User: The target is a DinB-like domain-containing protein: MLKRSELEFIPEYFGNYINELEDLELSEALINYGPDLFRKEYTALEKAGDIIYAENKWTIKQIIQHIIDSERVFLYRALCFARGDKTELPSFDENSYAEMSESNRRDLDELITEFESVRTSGILLYNSFSLEMLNRTGICYNKKISPAAIGFVIAGHTLHHYKVIKDRYIPLI

The starting design is a 73-residue minibinder: MLSPASRRERRRAARRREAREFLERQKNTPAYRAFLASQGGTISAGAVVAFFDKYGFEVFEGEVDFVLELVKQ

Computed backbone of the complex, before any changes:
């Protein structure tokens, strides 16, 4: 199986998320750095409620919604590039999505359940990819990336936001 | 009411303004001076994004080139 260290290249921006990971196989990274991190902390996340740690920061619910939205976008990119689709794909407006989602009106359990469903779909998609598909490349907002790199970005992006919650939000309860 | 395209443009402009204001707040700090010194004559996009994140401004994927150019100014 493909390990993080076996990536043919690390993209400039997304490399920060990839570099947060241990040198795991992709399948392990997707399992280890997923919704279970939030399930294990459920009581603390519920207690934190709508806390923000500074002006203009997201709530925990907005962060989880952002993870879910980003993963859907990342999985679409991975699908397209694995299929050899050469269409250049756009960026998306993360802050606008977080604002327009109204995620603060949702239950925390509902959000984590949605995240579990999206990650399960992503794991099944990645299990279907051959090594050749994993190493194909595409262009997203002028940045080159592969389905393999996107898979590690998915895991690392989740880990990054989990660390933000653990380091910045949980101490405030 | 504004079109979807006009709303996206206004949000982008607001984000760019916030990034500029963030940088203005940082430019006179010892942390920012140390960051610039660590870059020498070549400023990497990854390092800029990491600095912004560390001091409370998450840089989104479509903003990376913009914030890199702000720091290079």
């Amino acid at each position: 199986m493909l390990k993080r260290s076996e990536l043919e290249f690390i993209p400039e921006y997304f490399g920060n998320y990839i570099n947060e990971l241990e040198d795991l196989e992709l399948s392990e990274a997707l399992i280890n750095y997923g919704p279970d991190l939030f399930r294990k902390e459920y009581t603390a996340l519920e207690k934190a409620g709508d806390i923000i740690y500074a002006e203009n920061k997201w709530t925990i619910k907005q962060i989880i919604q952002h993870i879910i939205d980003s993963e859907r976008v990342f999985l679409y990119r991975a699908l397209c590039f694995a299929r050899g689709d050469k269409t250049e794909l756009p960026s998306f407006d993360e802050n606008s999505y977080a604002e327009m989602s109204e995620s603060n009106r949702r239950d925390l359990d509902e959000l984590i359940t949605e995240f579990e469903s999206v990650r399960t779909s992503g794991i099944l998609l990645y299990n279907s990819f051959s090594l050749e598909m994993l190493n194909r490349t595409g262009i997203c907002y002028n940045k080159k990336i592969s389905p393999a790199a996107i898979g590690f970005v998915i895991a690392g992006h989740t880990l990054h936001h989990y660390k933000v919650i653990k380091d910045r939000y949980i101490p405030l309860i | 009411m504004l079109s979807p395209a006009s709303r996206r443009e206004r949000r982008r402009a607001a984000r760019r303004r916030e990034a500029r204001e963030f940088l203005e707040r940082q430019k006179n700090t010892p942390a920012y001076r140390a960051f610039l010194a660590s870059q020498g004559g070549t400023i990497s996009a990854g390092a800029v994004v990491a600095f912004f994140d560390k001091y409370g401004f998450e840089v989104f994927e479509g903003e990376v080139d913009f914030v890199l150019e702000l720091v290079k100014q």

How does it sit on the target?

Advisor: A loop and the start of helix 4 make much of the contact. Binder Phe60 rests against target Trp58, Glu94 and Asn95, while binder Glu61 forms a salt bridge with target Arg77. Binder Val49 and Val64 lie against target Tyr13, and helix 1 reaches target Asn95 and Ser96.

All structures here are computed, and each replacement's effect is inferred from how the modelled interface rates, not measured.

User: The first trial makes Glu58Ala and Phe60Gln in the binder. What happens?

Advisor: Predicted binding is essentially unchanged, so the starting design remains the running best. In the loop, Glu58 only grazes the target, as does alanine. Gln60 keeps the contact with target Glu94 but loses Trp58 and Asn95. The pose shifts and binder Arg11 reaches target Trp58, which may compensate.

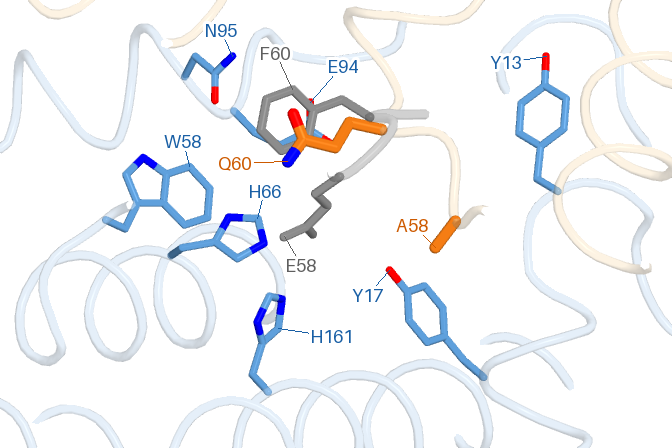
Phe60Gln and Glu58Ala near target Tyr17, Trp58 and Glu94, with old side chains gray, new ones orange and target residues blue. Here and below, any dashes link polar atoms that lie close in one sampled model; the text goes by what most predictions agree on, which may be fewer bonds.

User: What about Arg8Phe, in helix 1?

Advisor: It ranks about the same and is not kept. Arg8 has no stable partner, whereas phenylalanine lies against target Asn95, Ser96 and Glu99. Extra contact does not necessarily improve a prediction.

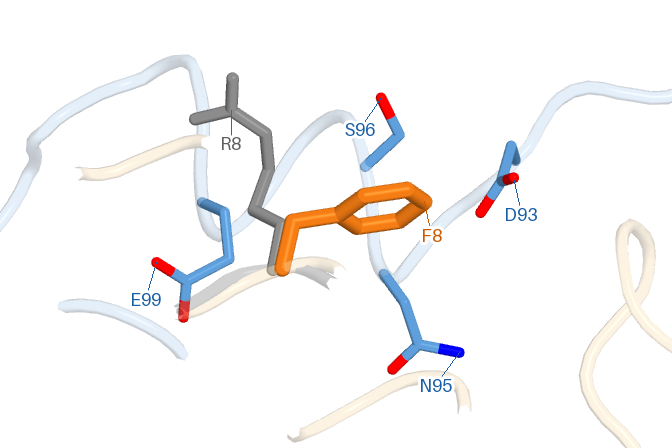
Arg8Phe beside target Asn95, Ser96 and Glu99, with the old binder laid onto the new pose.

User: And Gly46Gln with Lys54Glu, in helix 3?

Advisor: The pair leaves predicted binding unchanged and is set aside. Gln46 keeps the backbone hydrogen bond to target Asn16, adds a side-chain bond to it and touches target Gly15. Binder position 54 only skims target Arg168 with either charge, perhaps too loosely for the reversal to matter.

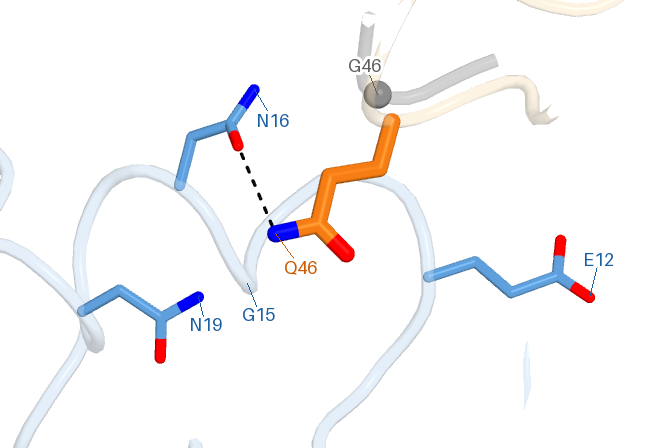
Gly46Gln near target Gly15 and Asn16.

User: How does Glu61Tyr fare?

Advisor: It ranks worse and is dropped. In helix 4, Glu61 pairs with target Arg77, hydrogen-bonds to the backbone of target Phe92 and nestles against target Tyr13 and Tyr141. A bulky, neutral tyrosine cannot supply that salt bridge. This is a plausible cause, though the variant cannot be placed reliably enough to read its contacts.

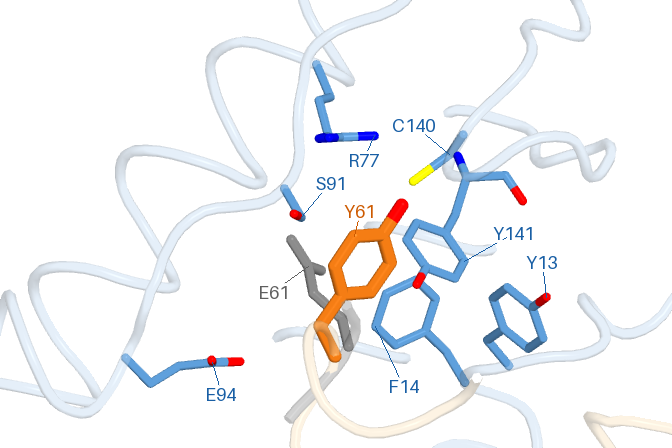
Glu61Tyr among target Tyr13, Arg77 and Tyr141.

User: What does Phe60Ile do?

Advisor: Predicted binding is reduced, so Phe60 stays. The variant's position is uncertain, leaving the fate of the contacts with target Trp58, Glu94 and Asn95 unknown. Since glutamine is tolerated alongside Glu58Ala, losing the ring is an incomplete explanation. Isoleucine's branching next to the backbone may suit this loop poorly.

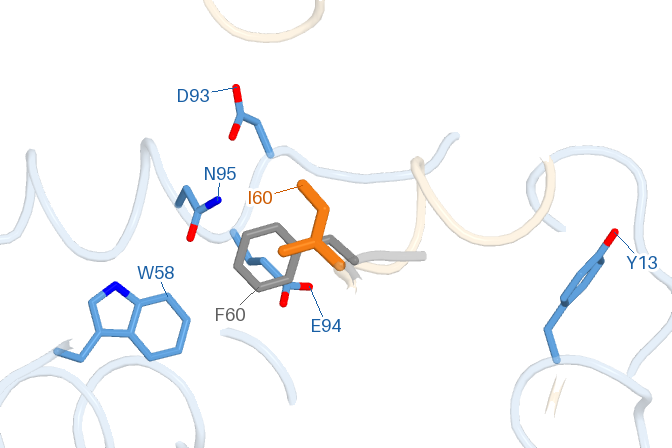
Phe60Ile near target Trp58, Glu94 and Asn95.

User: And Glu58Asp with Val59Leu, in the same loop?

Advisor: Together they are predicted to destabilize the complex, and neither is kept. Originally, Glu58 brushes target Tyr17, His66 and His161, and Val59 makes a backbone hydrogen bond to target Tyr13. Both replacements preserve chemistry while altering shape, which may disturb the loop's fit. No dependable pose emerges, and neither can be blamed individually.

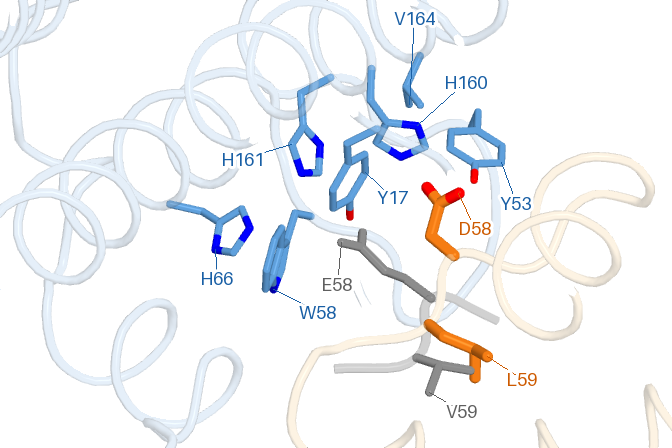
Glu58Asp and Val59Leu near target Tyr17, His66 and His161.

User: What happens when Arg8Phe comes with Gly56Asp?

Advisor: Predicted binding is greatly improved, making this the running best. Gly56, in the loop, offers only a backbone hydrogen bond to target Lys57. Aspartate keeps it, forms salt bridges with target Lys57 and Arg168, and hydrogen-bonds to target Tyr53, a natural setting for a carboxylate. Phe8 now lies against target Asp93, Ser96, Tyr97 and Met100. Because Arg8Phe alone makes no difference, Asp56 appears decisive, although it may need Phe8's help.

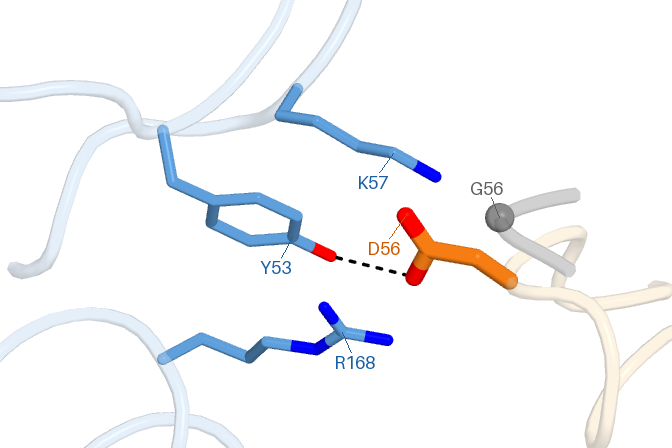
Gly56Asp with target Tyr53, Lys57 and Arg168.

User: What does Gly62Ser do on that background?

Advisor: The design ranks far better and becomes the running best. Glycine hardly meets target Ser91 and Glu94. Serine hydrogen-bonds to target Glu94 and the backbone of Phe92, and makes backbone hydrogen bonds with target Glu94 and Tyr141. Binder Glu61 gives up its own bond to Phe92. A small hydroxyl seems well suited to this polar spot, and replacing glycine may also steady helix 4.

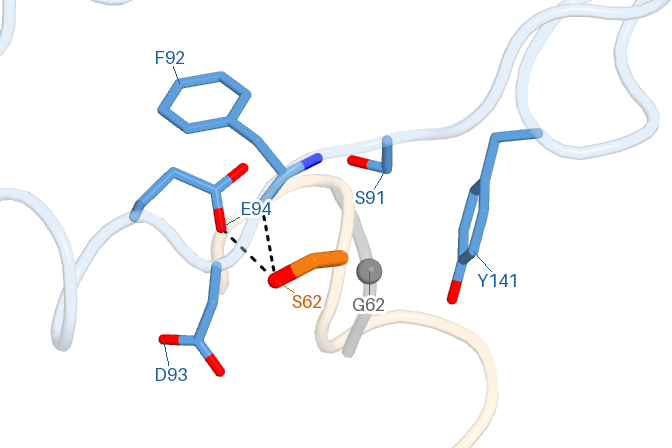
Gly62Ser beside target Phe92, Glu94 and Tyr141.

User: How about Phe57Asn?

Advisor: Predicted binding is sharply reduced, and Phe57 is retained. Direct contacts explain little, since phenylalanine only grazes target Lys57 and asparagine has no lasting partner. The ring may instead support the binder's own loop, next to Asp56.

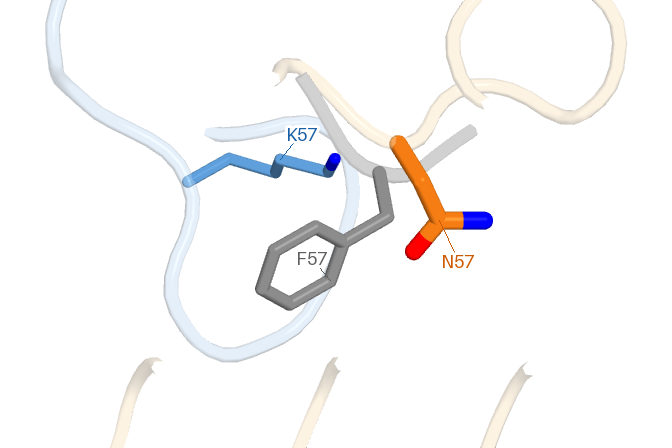
Phe57Asn near target Lys57.

User: What comes of Phe8Trp with Glu18Ser?

Advisor: This pair ranks worse than the running best and is discarded. Trp8 still covers target Asp93, Ser96 and Tyr97, gaining a hydrogen bond to Asp93 but losing the backbone bond to Ser96. Farther along helix 1, Ser18 loses glutamate's contact with target Asn56. Either replacement could be responsible.

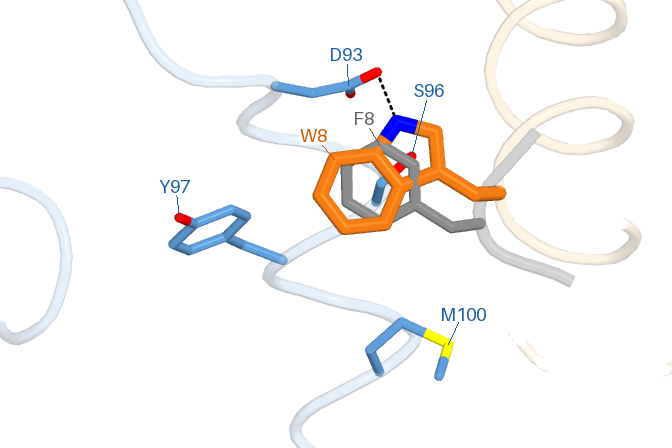
Phe8Trp beside target Asp93, Ser96 and Tyr97.

User: And Phe8Val with Gly46Arg?

Advisor: They are predicted to destabilize the complex substantially, so the running best stands. Val8 touches target Ser96, Glu99 and Met100 but no longer Asp93 or Tyr97. Arg46 leans on target Ile10 and Glu12, replacing glycine's backbone hydrogen bond to Glu12. Helix 1 contacts also rearrange. Valine may be too short to stand in for the ring, but the trial does not separate the two replacements.

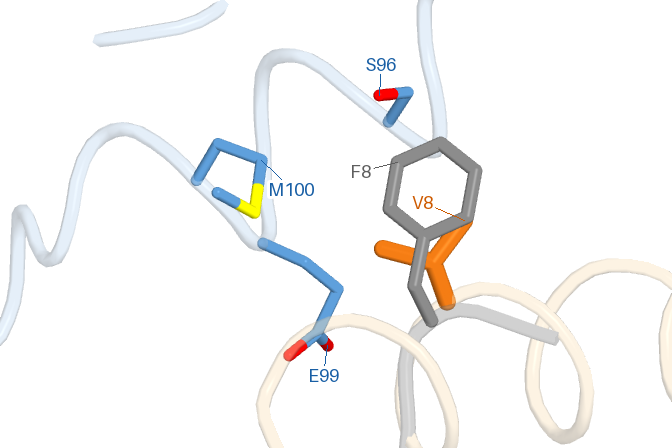
Phe8Val near target Ser96, Glu99 and Met100, with the old binder laid onto the new pose.

User: What about Asp56Asn with Glu61Trp?

Advisor: The variant ranks far worse and is not carried forward. Its placement is too uncertain to describe new contacts. Both replacements remove a charge that pairs with the target: Asp56 with Lys57 and Arg168, and Glu61 with Arg77. Those losses, along with tryptophan's bulk, are likely causes, in unknown proportions.

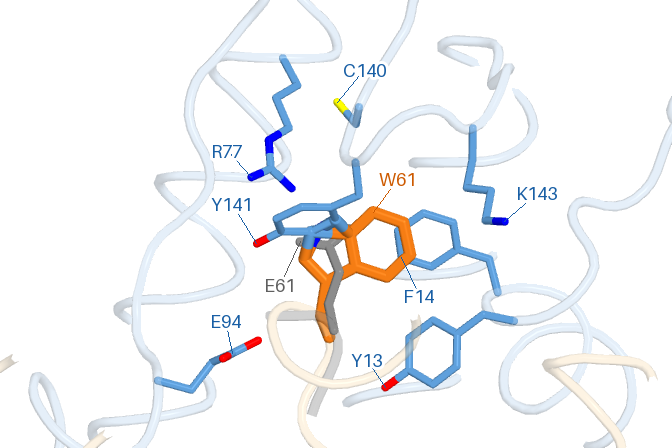
Glu61Trp among target Tyr13, Phe14, Arg77 and Tyr141.

User: How does Glu18Gly do?

Advisor: It reduces predicted binding, so Glu18 stays. Like serine, glycine loses the contact with target Asn56, which suggests that a longer side chain is useful here. Glycine may also loosen helix 1.

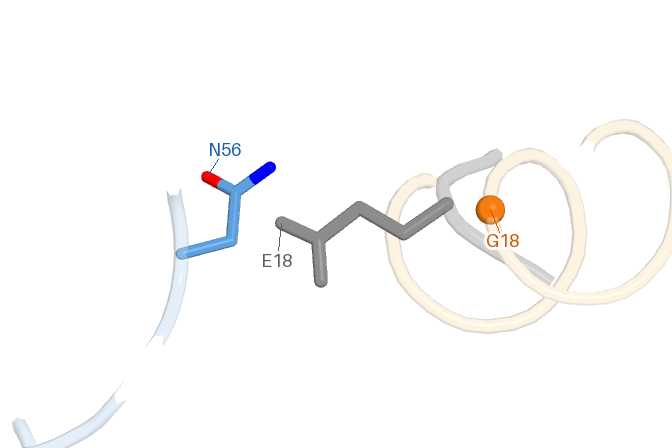
Glu18Gly near target Asn56.

User: And Val49Ala, in helix 3?

Advisor: This replacement is predicted to stabilize the complex and joins the running best. Alanine rests against target Tyr13, as valine does. Elsewhere, binder Ala45 gains contact with target Glu12 and binder Arg7 pairs with target Glu99, while some other helix 1 contacts disappear. The smaller side chain may let the binder settle differently, but the contacts give no clear cause.

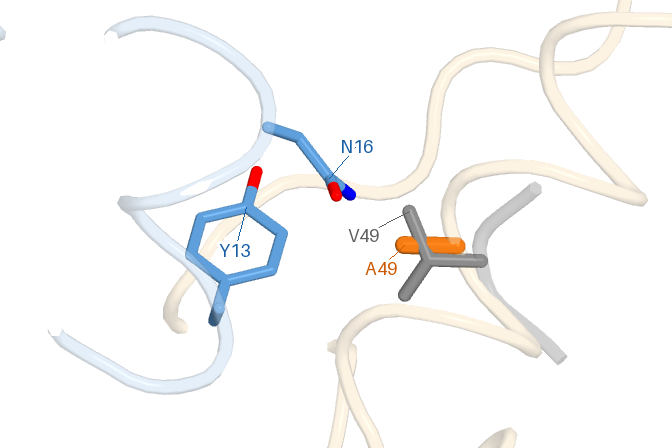
Val49Ala beside target Tyr13 and Asn16.

User: What does Arg11Ala do?

Advisor: Predicted binding stays about level, and the running best keeps Arg11. Arginine lies against target Asn95 and Ser96. Alanine makes a backbone hydrogen bond to Asn95 and touches target Ser96 and Glu99, so the long, charged side chain seems dispensable at this point on helix 1.

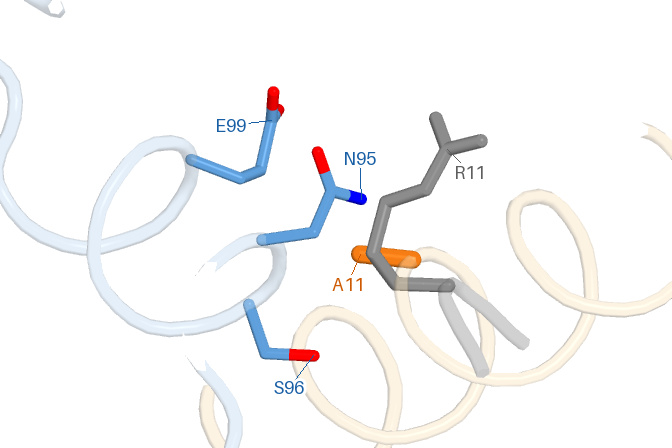
Arg11Ala near target Asn95, Ser96 and Glu99.

User: Which design is best overall?

Advisor: The one carrying Arg8Phe, Val49Ala, Gly56Asp and Gly62Ser. It ranks far better than the start, and its interface is predicted with confidence.

Its sequence is: MLSPASRFERRRAARRREAREFLERQKNTPAYRAFLASQGGTISAGAVAAFFDKYDFEVFESEVDFVLELVKQ

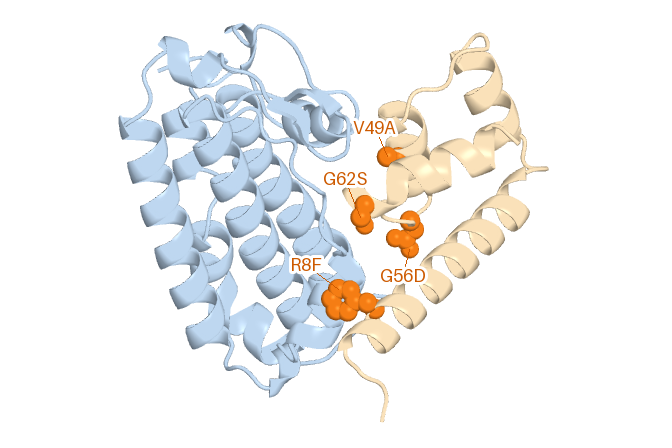
The final complex, with the target pale blue, the binder pale orange and side chains that differ from the start as orange spheres.

User: What does this target want from a binder?

Advisor: The predictions favor acidic side chains facing the target's basic residues: binder Asp56 at Lys57 and Arg168, and binder Glu61 at Arg77. They also favor a small hydrogen-bonding residue, Ser62, beside target Phe92 and Glu94. Around these, the preferred design sets Phe60 against target Trp58, a small Ala49 against target Tyr13, and Glu18 against target Asn56. Binder Phe8 covers target Tyr97 and Met100, though it brings no gain alone.

In the binder, the predictions argue against large aromatics at 61, isoleucine at 60, glycine at 18 and asparagine at 57, even though Phe57 scarcely meets the target. Other replacements of Phe8, and the conservative swaps at 58 and 59, fare poorly in pairs, so their individual effects remain uncertain.